A proline in a short loop between two helical segments marks the site studied here on a DUF2249 domain-containing protein from Actinomycetota. Several leucines and a few charged residues precede it, and an alanine-rich helix follows. The binder was a nanobody (VHH) of 117 residues, numbered sequentially along its chain rather than by an antibody scheme.

Target sequence: MSDATPIPLPESRGCGCSTPATGVPELDARLLPRAVRHAAVLGAFDAVPAGGALDLVTPHRPTPLLRQIAAKLDGQVSVVELEHGADEWRGRITREAVAG

Starting nanobody: QVQLQESGGGLVQPGGSLRLSCAASGSSVSTSYVGWYRQAPGKQREPVAISVTAAVTAYAEPVKGRFTISRDNAQNKVYLQMNSLKPEDTAVYYCWLAERRRRTESWGQGTQVTVSS

All structures and all changes in binding were computed, and none was checked by experiment. Each variant was built on, and compared with, the best design so far, called the template. Replacements always refer to the nanobody.

In the starting model, Tyr33 of CDR1 lay against target Leu27, Asp28, Leu31 and Leu32. Framework residues Tyr37 and Pro47, with Ile50 of CDR2 and Trp96 of CDR3, surrounded target Pro33. Val56 and Ala58 of CDR2 faced the alanine-rich helix.

The combination of I50Q, E99M and R103I was predicted to reduce affinity sharply. Ile50 had rested on target Pro33 and Val36, a nonpolar patch where a glutamine amide would find few partners. In CDR3, Glu99 had only grazed target Leu31, while Arg103 had leaned on it, close to the like charge of target Arg30. The variant could not be placed reliably, so its new contacts were unknown.

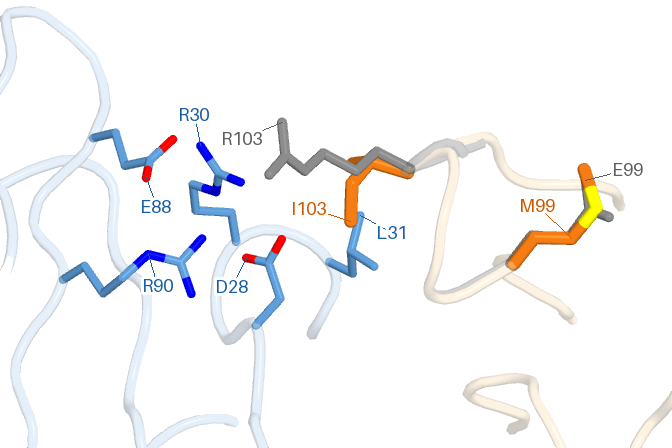
R103I and E99M laid onto the template's pose near target Asp28, Arg30 and Leu31, with old side chains gray, new ones orange and target residues blue. Here and below, any dashes link polar atoms that lie close in one sampled model; only those that persist from model to model count as bonds in the text.

With Y33I and R103D, computed binding went down steeply. Tyr33 had donated a hydrogen bond to the backbone of target Asp28, which isoleucine cannot do. An aspartate at 103 might in principle attract target Arg30, but no dependable model of the complex emerged to show such a pairing.

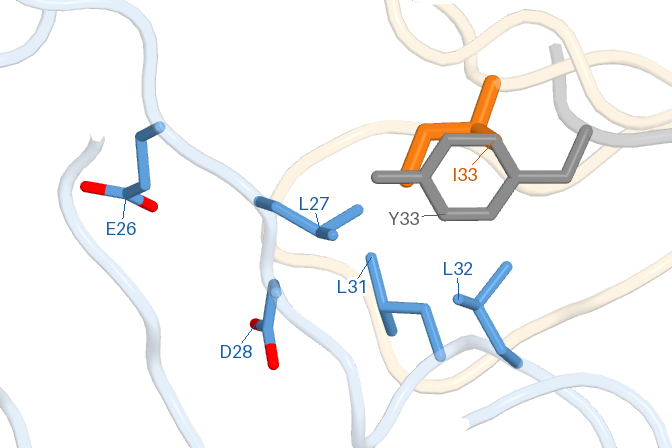
Y33I beside target Leu27, Asp28, Leu31 and Leu32.

The variant carrying I50Y and R100I ranked far lower. Arg100 of CDR3 had made only marginal contact with target Leu31, whereas Ile50 sat directly on target Pro33 and Val36. A tyrosine ring may have been too bulky there, although the binding mode was too uncertain to confirm this.

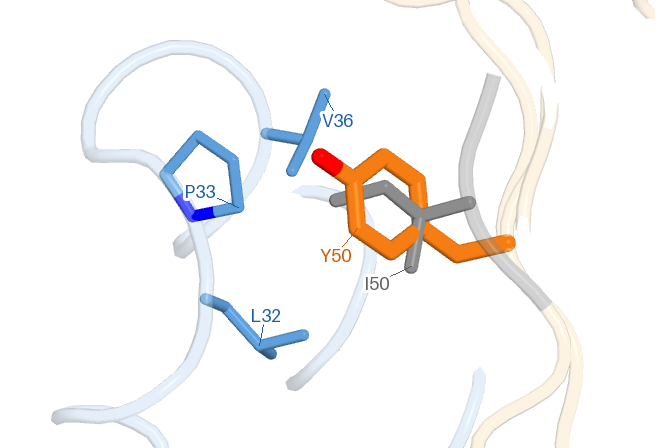
I50Y with target Leu32, Pro33 and Val36.

A54V, A98V and T104I together increased predicted affinity. Ala98 of CDR3 had scarcely reached target Leu31, and the branched valine now packed against it. Ile50 also picked up a contact with target Leu32. Positions 54 in CDR2 and 104 in CDR3 made no steady contact before or after. Closer nonpolar packing on the two leucines was the likeliest explanation, though no replacement was tested alone. This variant became the template.

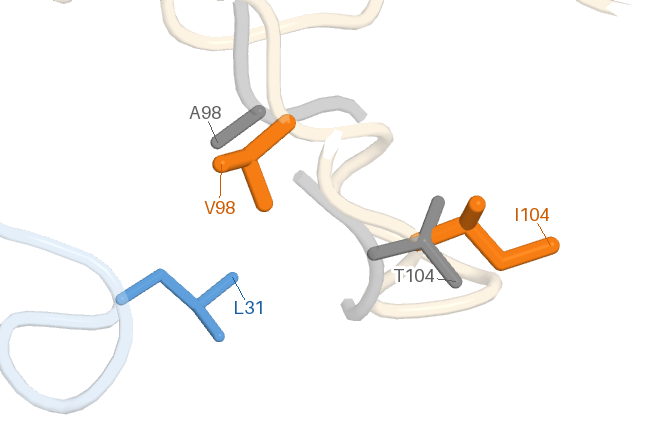
A98V and T104I, shown with target Leu31.

Pairing A58F with R100H was predicted to be highly damaging. The methyl group of Ala58 had fitted against target Ala39 and Ala40, and Arg100 had brushed target Glu26 and Leu31. A phenyl ring would probably have required the nanobody to sit differently on the helix, and no credible arrangement was found.

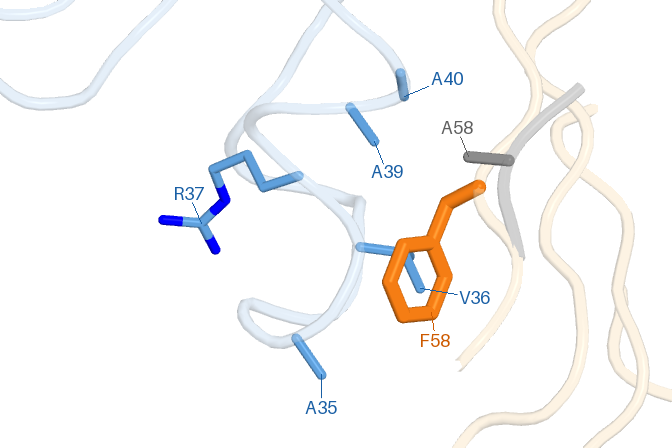
A58F laid onto the template's pose by target Val36, Ala39 and Ala40.

Predicted affinity fell greatly with V52P, A58T and R103P. The original residues had all touched the target: Val52 of CDR2 at Leu27, Ala58 at Ala39 and Ala40, and Arg103 at Leu31. Proline restricts the backbone and lacks an amide hydrogen, so two of them may have distorted the binding loops. The model was too unreliable to tell.

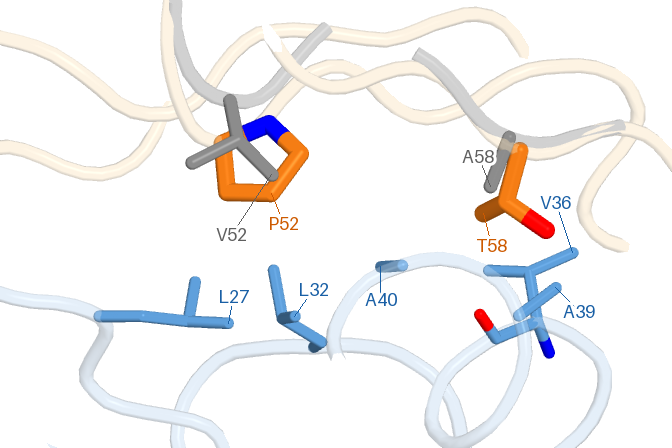
A58T and V52P laid onto the template's pose near target Leu27, Ala39 and Ala40.

Y59F with R103W ranked well below the template and gave no trustworthy complex. Tyr59 of CDR2 had been only lightly in touch with target Val36 and lost just its hydroxyl. The larger change was at 103, where a rigid indole replaced a flexible chain lying on target Leu31. Removing the positive charge near target Arg30 was therefore not sufficient to help in this pairing.

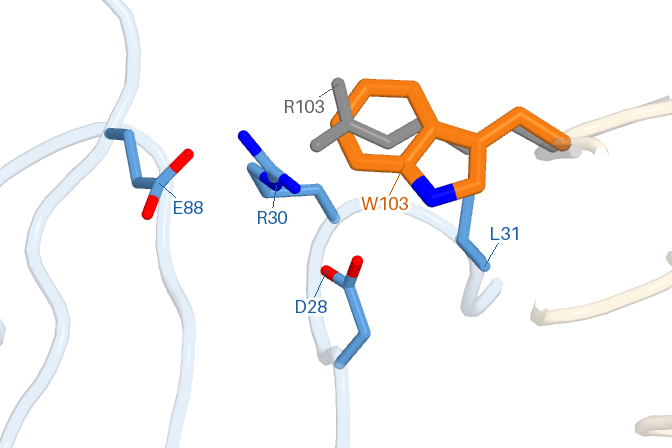
R103W next to target Asp28, Arg30 and Leu31.

Y33K and V52A were expected to reduce affinity severely. Tyr33 and Val52 had both covered target Leu27. Lysine offers a charge in place of a broad ring, and alanine has less reach than valine, so the pair probably left this leucine poorly covered. The new side chains could not be located with confidence.

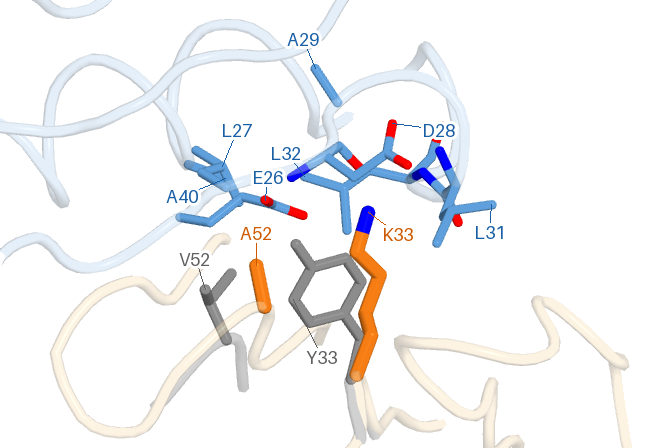
Y33K and V52A laid onto the template's pose around target Leu27, Asp28, Leu31 and Leu32.

A large drop in computed binding followed Y33F and A58L, and the docking became uncertain. Phenylalanine kept the ring of Tyr33 but lacked the hydroxyl that had bonded to the backbone of target Asp28. That suggested a role for the hydrogen bond, although leucine also added bulk where Ala58 had met target Ala39 and Ala40.

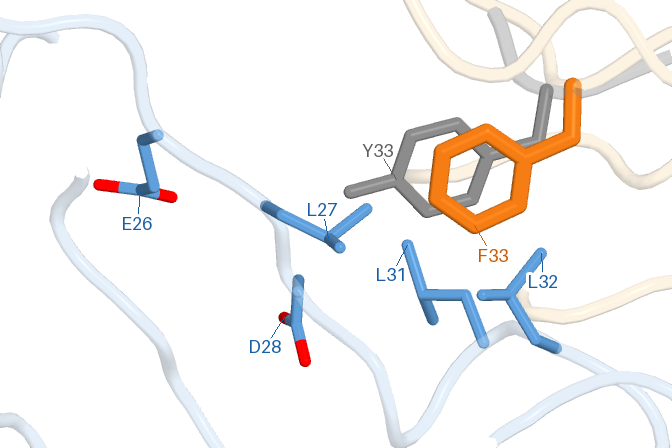
Y33F facing target Leu27, Asp28, Leu31 and Leu32.

Y33I, this time with R103S, lowered predicted affinity markedly. Serine is probably too short to lie along target Leu31 as Arg103 had, and isoleucine could not reproduce the tyrosine's bond to target Asp28. As with aspartate at 103, no convincing pose was obtained.

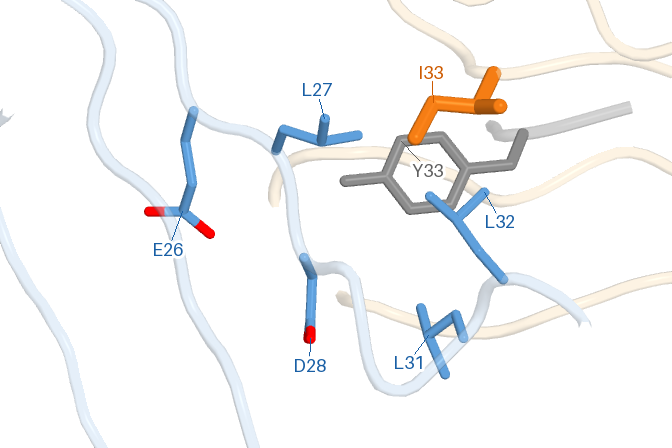
Y33I among target Glu26, Leu27, Asp28, Leu31 and Leu32.

The triple replacement Y33L, I50F and Y59I ranked far lower, and here the model showed what had changed. Leu33 still touched target Leu31 and Leu32 but lost Leu27 and Asp28, including the hydrogen bond. Phe50 stayed on target Pro33 and Val36 but gave up Leu32, and Ile59 had no steady contact. Trp96 also came away from target Pro33. Nonpolar character alone evidently did not preserve the fit.

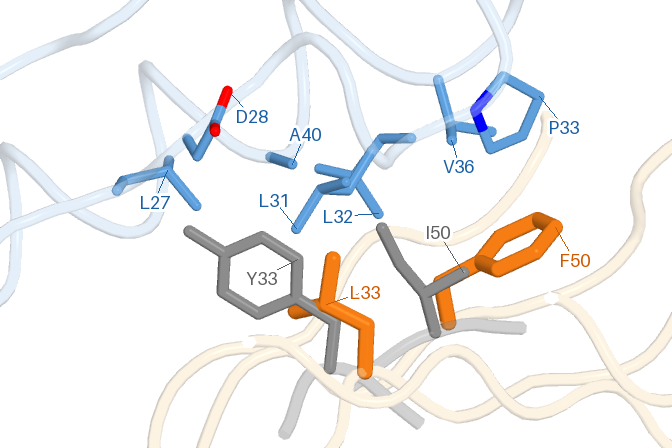
Y33L and I50F with target Leu27, Asp28, Leu31, Leu32, Pro33 and Val36.

Computed binding went far down for Y33F, V56L and R100Y. The hydroxyl that bonded to target Asp28 was again absent. Val56 had contacted target Ala44, and Arg100 had skimmed target Glu26 and Leu31. With no well-defined complex, the effects of the leucine and the new tyrosine could not be separated from that loss.

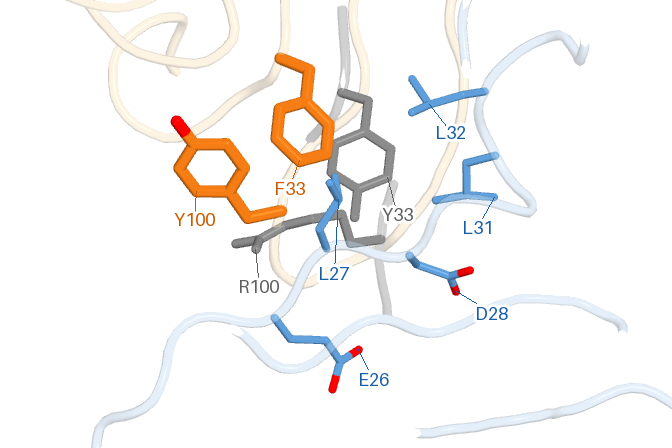
Y33F and R100Y near target Glu26, Leu27, Asp28 and Leu31.

Y33A combined with R103D was predicted to be very damaging, leaving no reliable binding mode. Both original side chains had lain on target Leu31, and both replacements were much shorter. Alanine would also be expected to leave a gap over target Leu27 and Leu32.

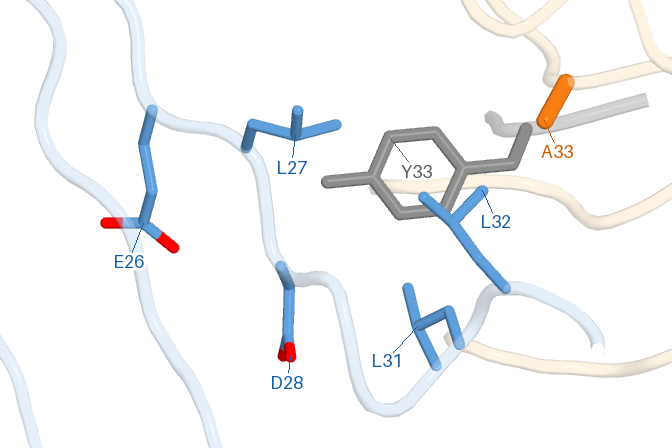
Y33A opposite target Leu27, Asp28, Leu31 and Leu32.

Predicted affinity decreased greatly with Y33N, Y59Q and R103Y. Asparagine can donate a hydrogen bond, but it probably could not span the distance to target Asp28 or cover the leucines as Tyr33 had. Whether Gln59 reached target Val36, or Tyr103 kept hold of target Leu31, could not be read from the uncertain model.

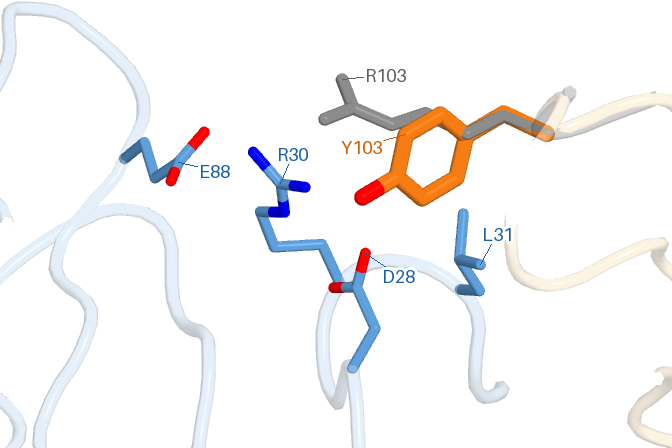
R103Y laid onto the template's pose beside target Asp28, Arg30 and Leu31.

The pair Y33D and R103Y likewise ranked much lower and could not be docked convincingly. Aspartate would put a negative charge among the target leucines and near target Asp28, with no donor for the backbone bond. Tyr103, in place of the arginine on target Leu31, did not rescue the design.

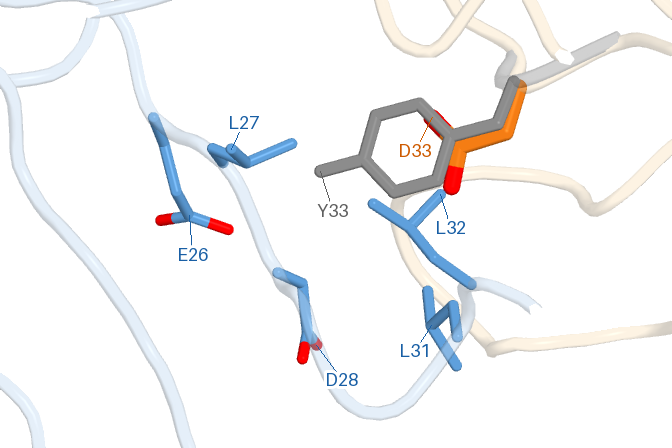
Y33D laid onto the template's pose by target Leu27, Asp28, Leu31 and Leu32.

R100T and R102T, both in CDR3, were expected to enhance affinity. Thr100 kept the light contact with target Leu31 and dropped the one with target Glu26, while position 102 had no steady contact in either form. The contacts thus did not explain the gain. Less positive charge on a loop near target Arg30 may have helped, although the earlier variants lacking Arg100 had ranked lower alongside their other replacements. Both threonines were carried into the template.

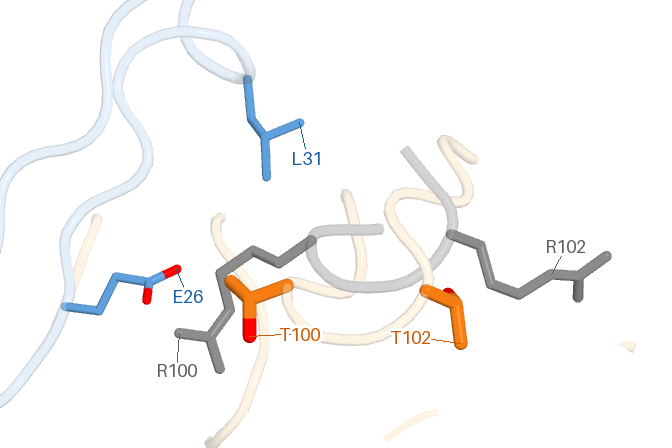
R100T and R102T with target Glu26 and Leu31.

V56F with A58W was predicted to be advantageous, and the nanobody shifted on the target. Val56 had reached only target Ala44, whereas Phe56 spread across Ala39, Ala40, Gly43 and Ala44. Such small residues leave a flat, nonpolar helix face that suits an aromatic ring. Position 58 moved from target Ala39 and Ala40 to Val36, and Val54 came into contact with target Pro25. In exchange, Tyr37 left target Pro33 and Ile50 left target Leu32. Since the variants with phenylalanine or leucine at 58 had ranked far lower, bulk there may depend on the accompanying ring at 56. This variant became the template.

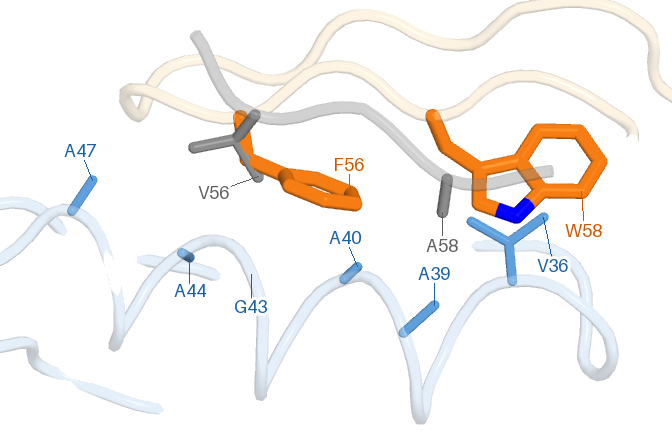
V56F and A58W along target Val36, Ala39, Ala40, Gly43 and Ala44.

Y33R and V52Q sent computed binding steeply down. In the shifted template, Tyr33 and Val52 both lay on target Leu27 and Leu32, and the bond to the Asp28 backbone persisted. Burying a charged and a polar side chain against these leucines would probably be costly, and no stable placement was predicted.

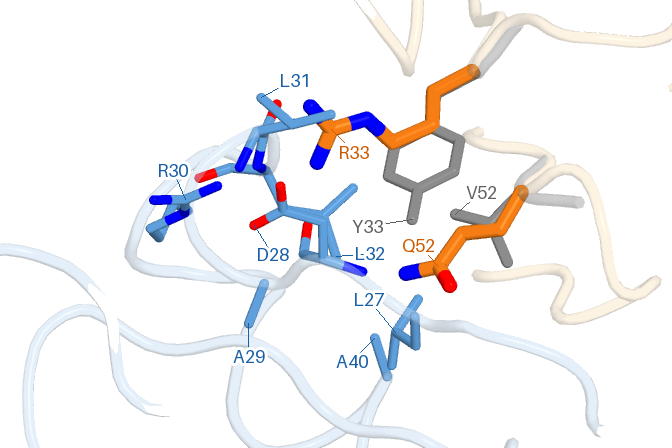
Y33R and V52Q laid onto the template's pose near target Leu27, Asp28 and Leu32.

Y33D, V54I and F56W together were expected to reduce affinity substantially. Val54 had sat against target Pro25, Glu26 and Ala44, and Phe56 on the flat helix face. Larger side chains may have crowded these neighboring spots, but aspartate at 33 could have accounted for the loss alone, and the model was too doubtful to decide.

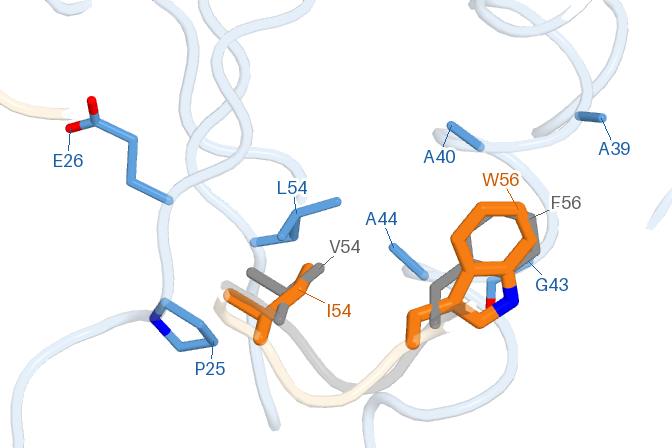
F56W and V54I with target Pro25, Glu26, Ala39, Ala40, Gly43 and Ala44.

The best design overall carried A54V, V56F, A58W, A98V, R100T, R102T and T104I. It ranked far higher than the starting nanobody, and its interface was modelled with confidence.

Final nanobody: QVQLQESGGGLVQPGGSLRLSCAASGSSVSTSYVGWYRQAPGKQREPVAISVTVAFTWYAEPVKGRFTISRDNAQNKVYLQMNSLKPEDTAVYYCWLVETRTRIESWGQGTQVTVSS

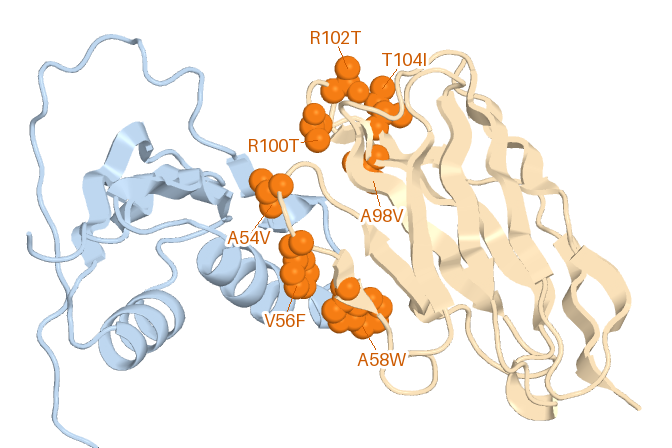
The whole final complex, with the target pale blue, the nanobody pale orange and side chains that differ from the start as orange spheres.

For this target, the predictions favored a largely nonpolar interface with one well-placed hydrogen bond. Tyrosine at nanobody position 33 supplied both features, covering target Leu27, Leu31 and Leu32 while bonding to the backbone of Asp28. Aliphatic residues suited the surrounding positions: Ile50 on target Pro33 and Val36, Val52 on Leu27 and Leu32, Val54 by Pro25, and Val98 on Leu31. Pro47 and Trp96 completed the cover of target Pro33. On the helix, the favored arrangement was a pair of aromatics, with Phe56 over the target's alanines and glycine and Trp58 on its Val36. In CDR3, threonines were preferred to arginines at 100 and 102, while Arg103 remained on target Leu31 despite the like charge of Arg30.

The predictions argued against replacing Tyr33 or Arg103, placing polar or aromatic residues at 50, losing the valine at 52, and enlarging 58 without phenylalanine at 56. Every variant with such a change ranked far lower, but each carried other replacements too, so these cautions are inferences from combinations.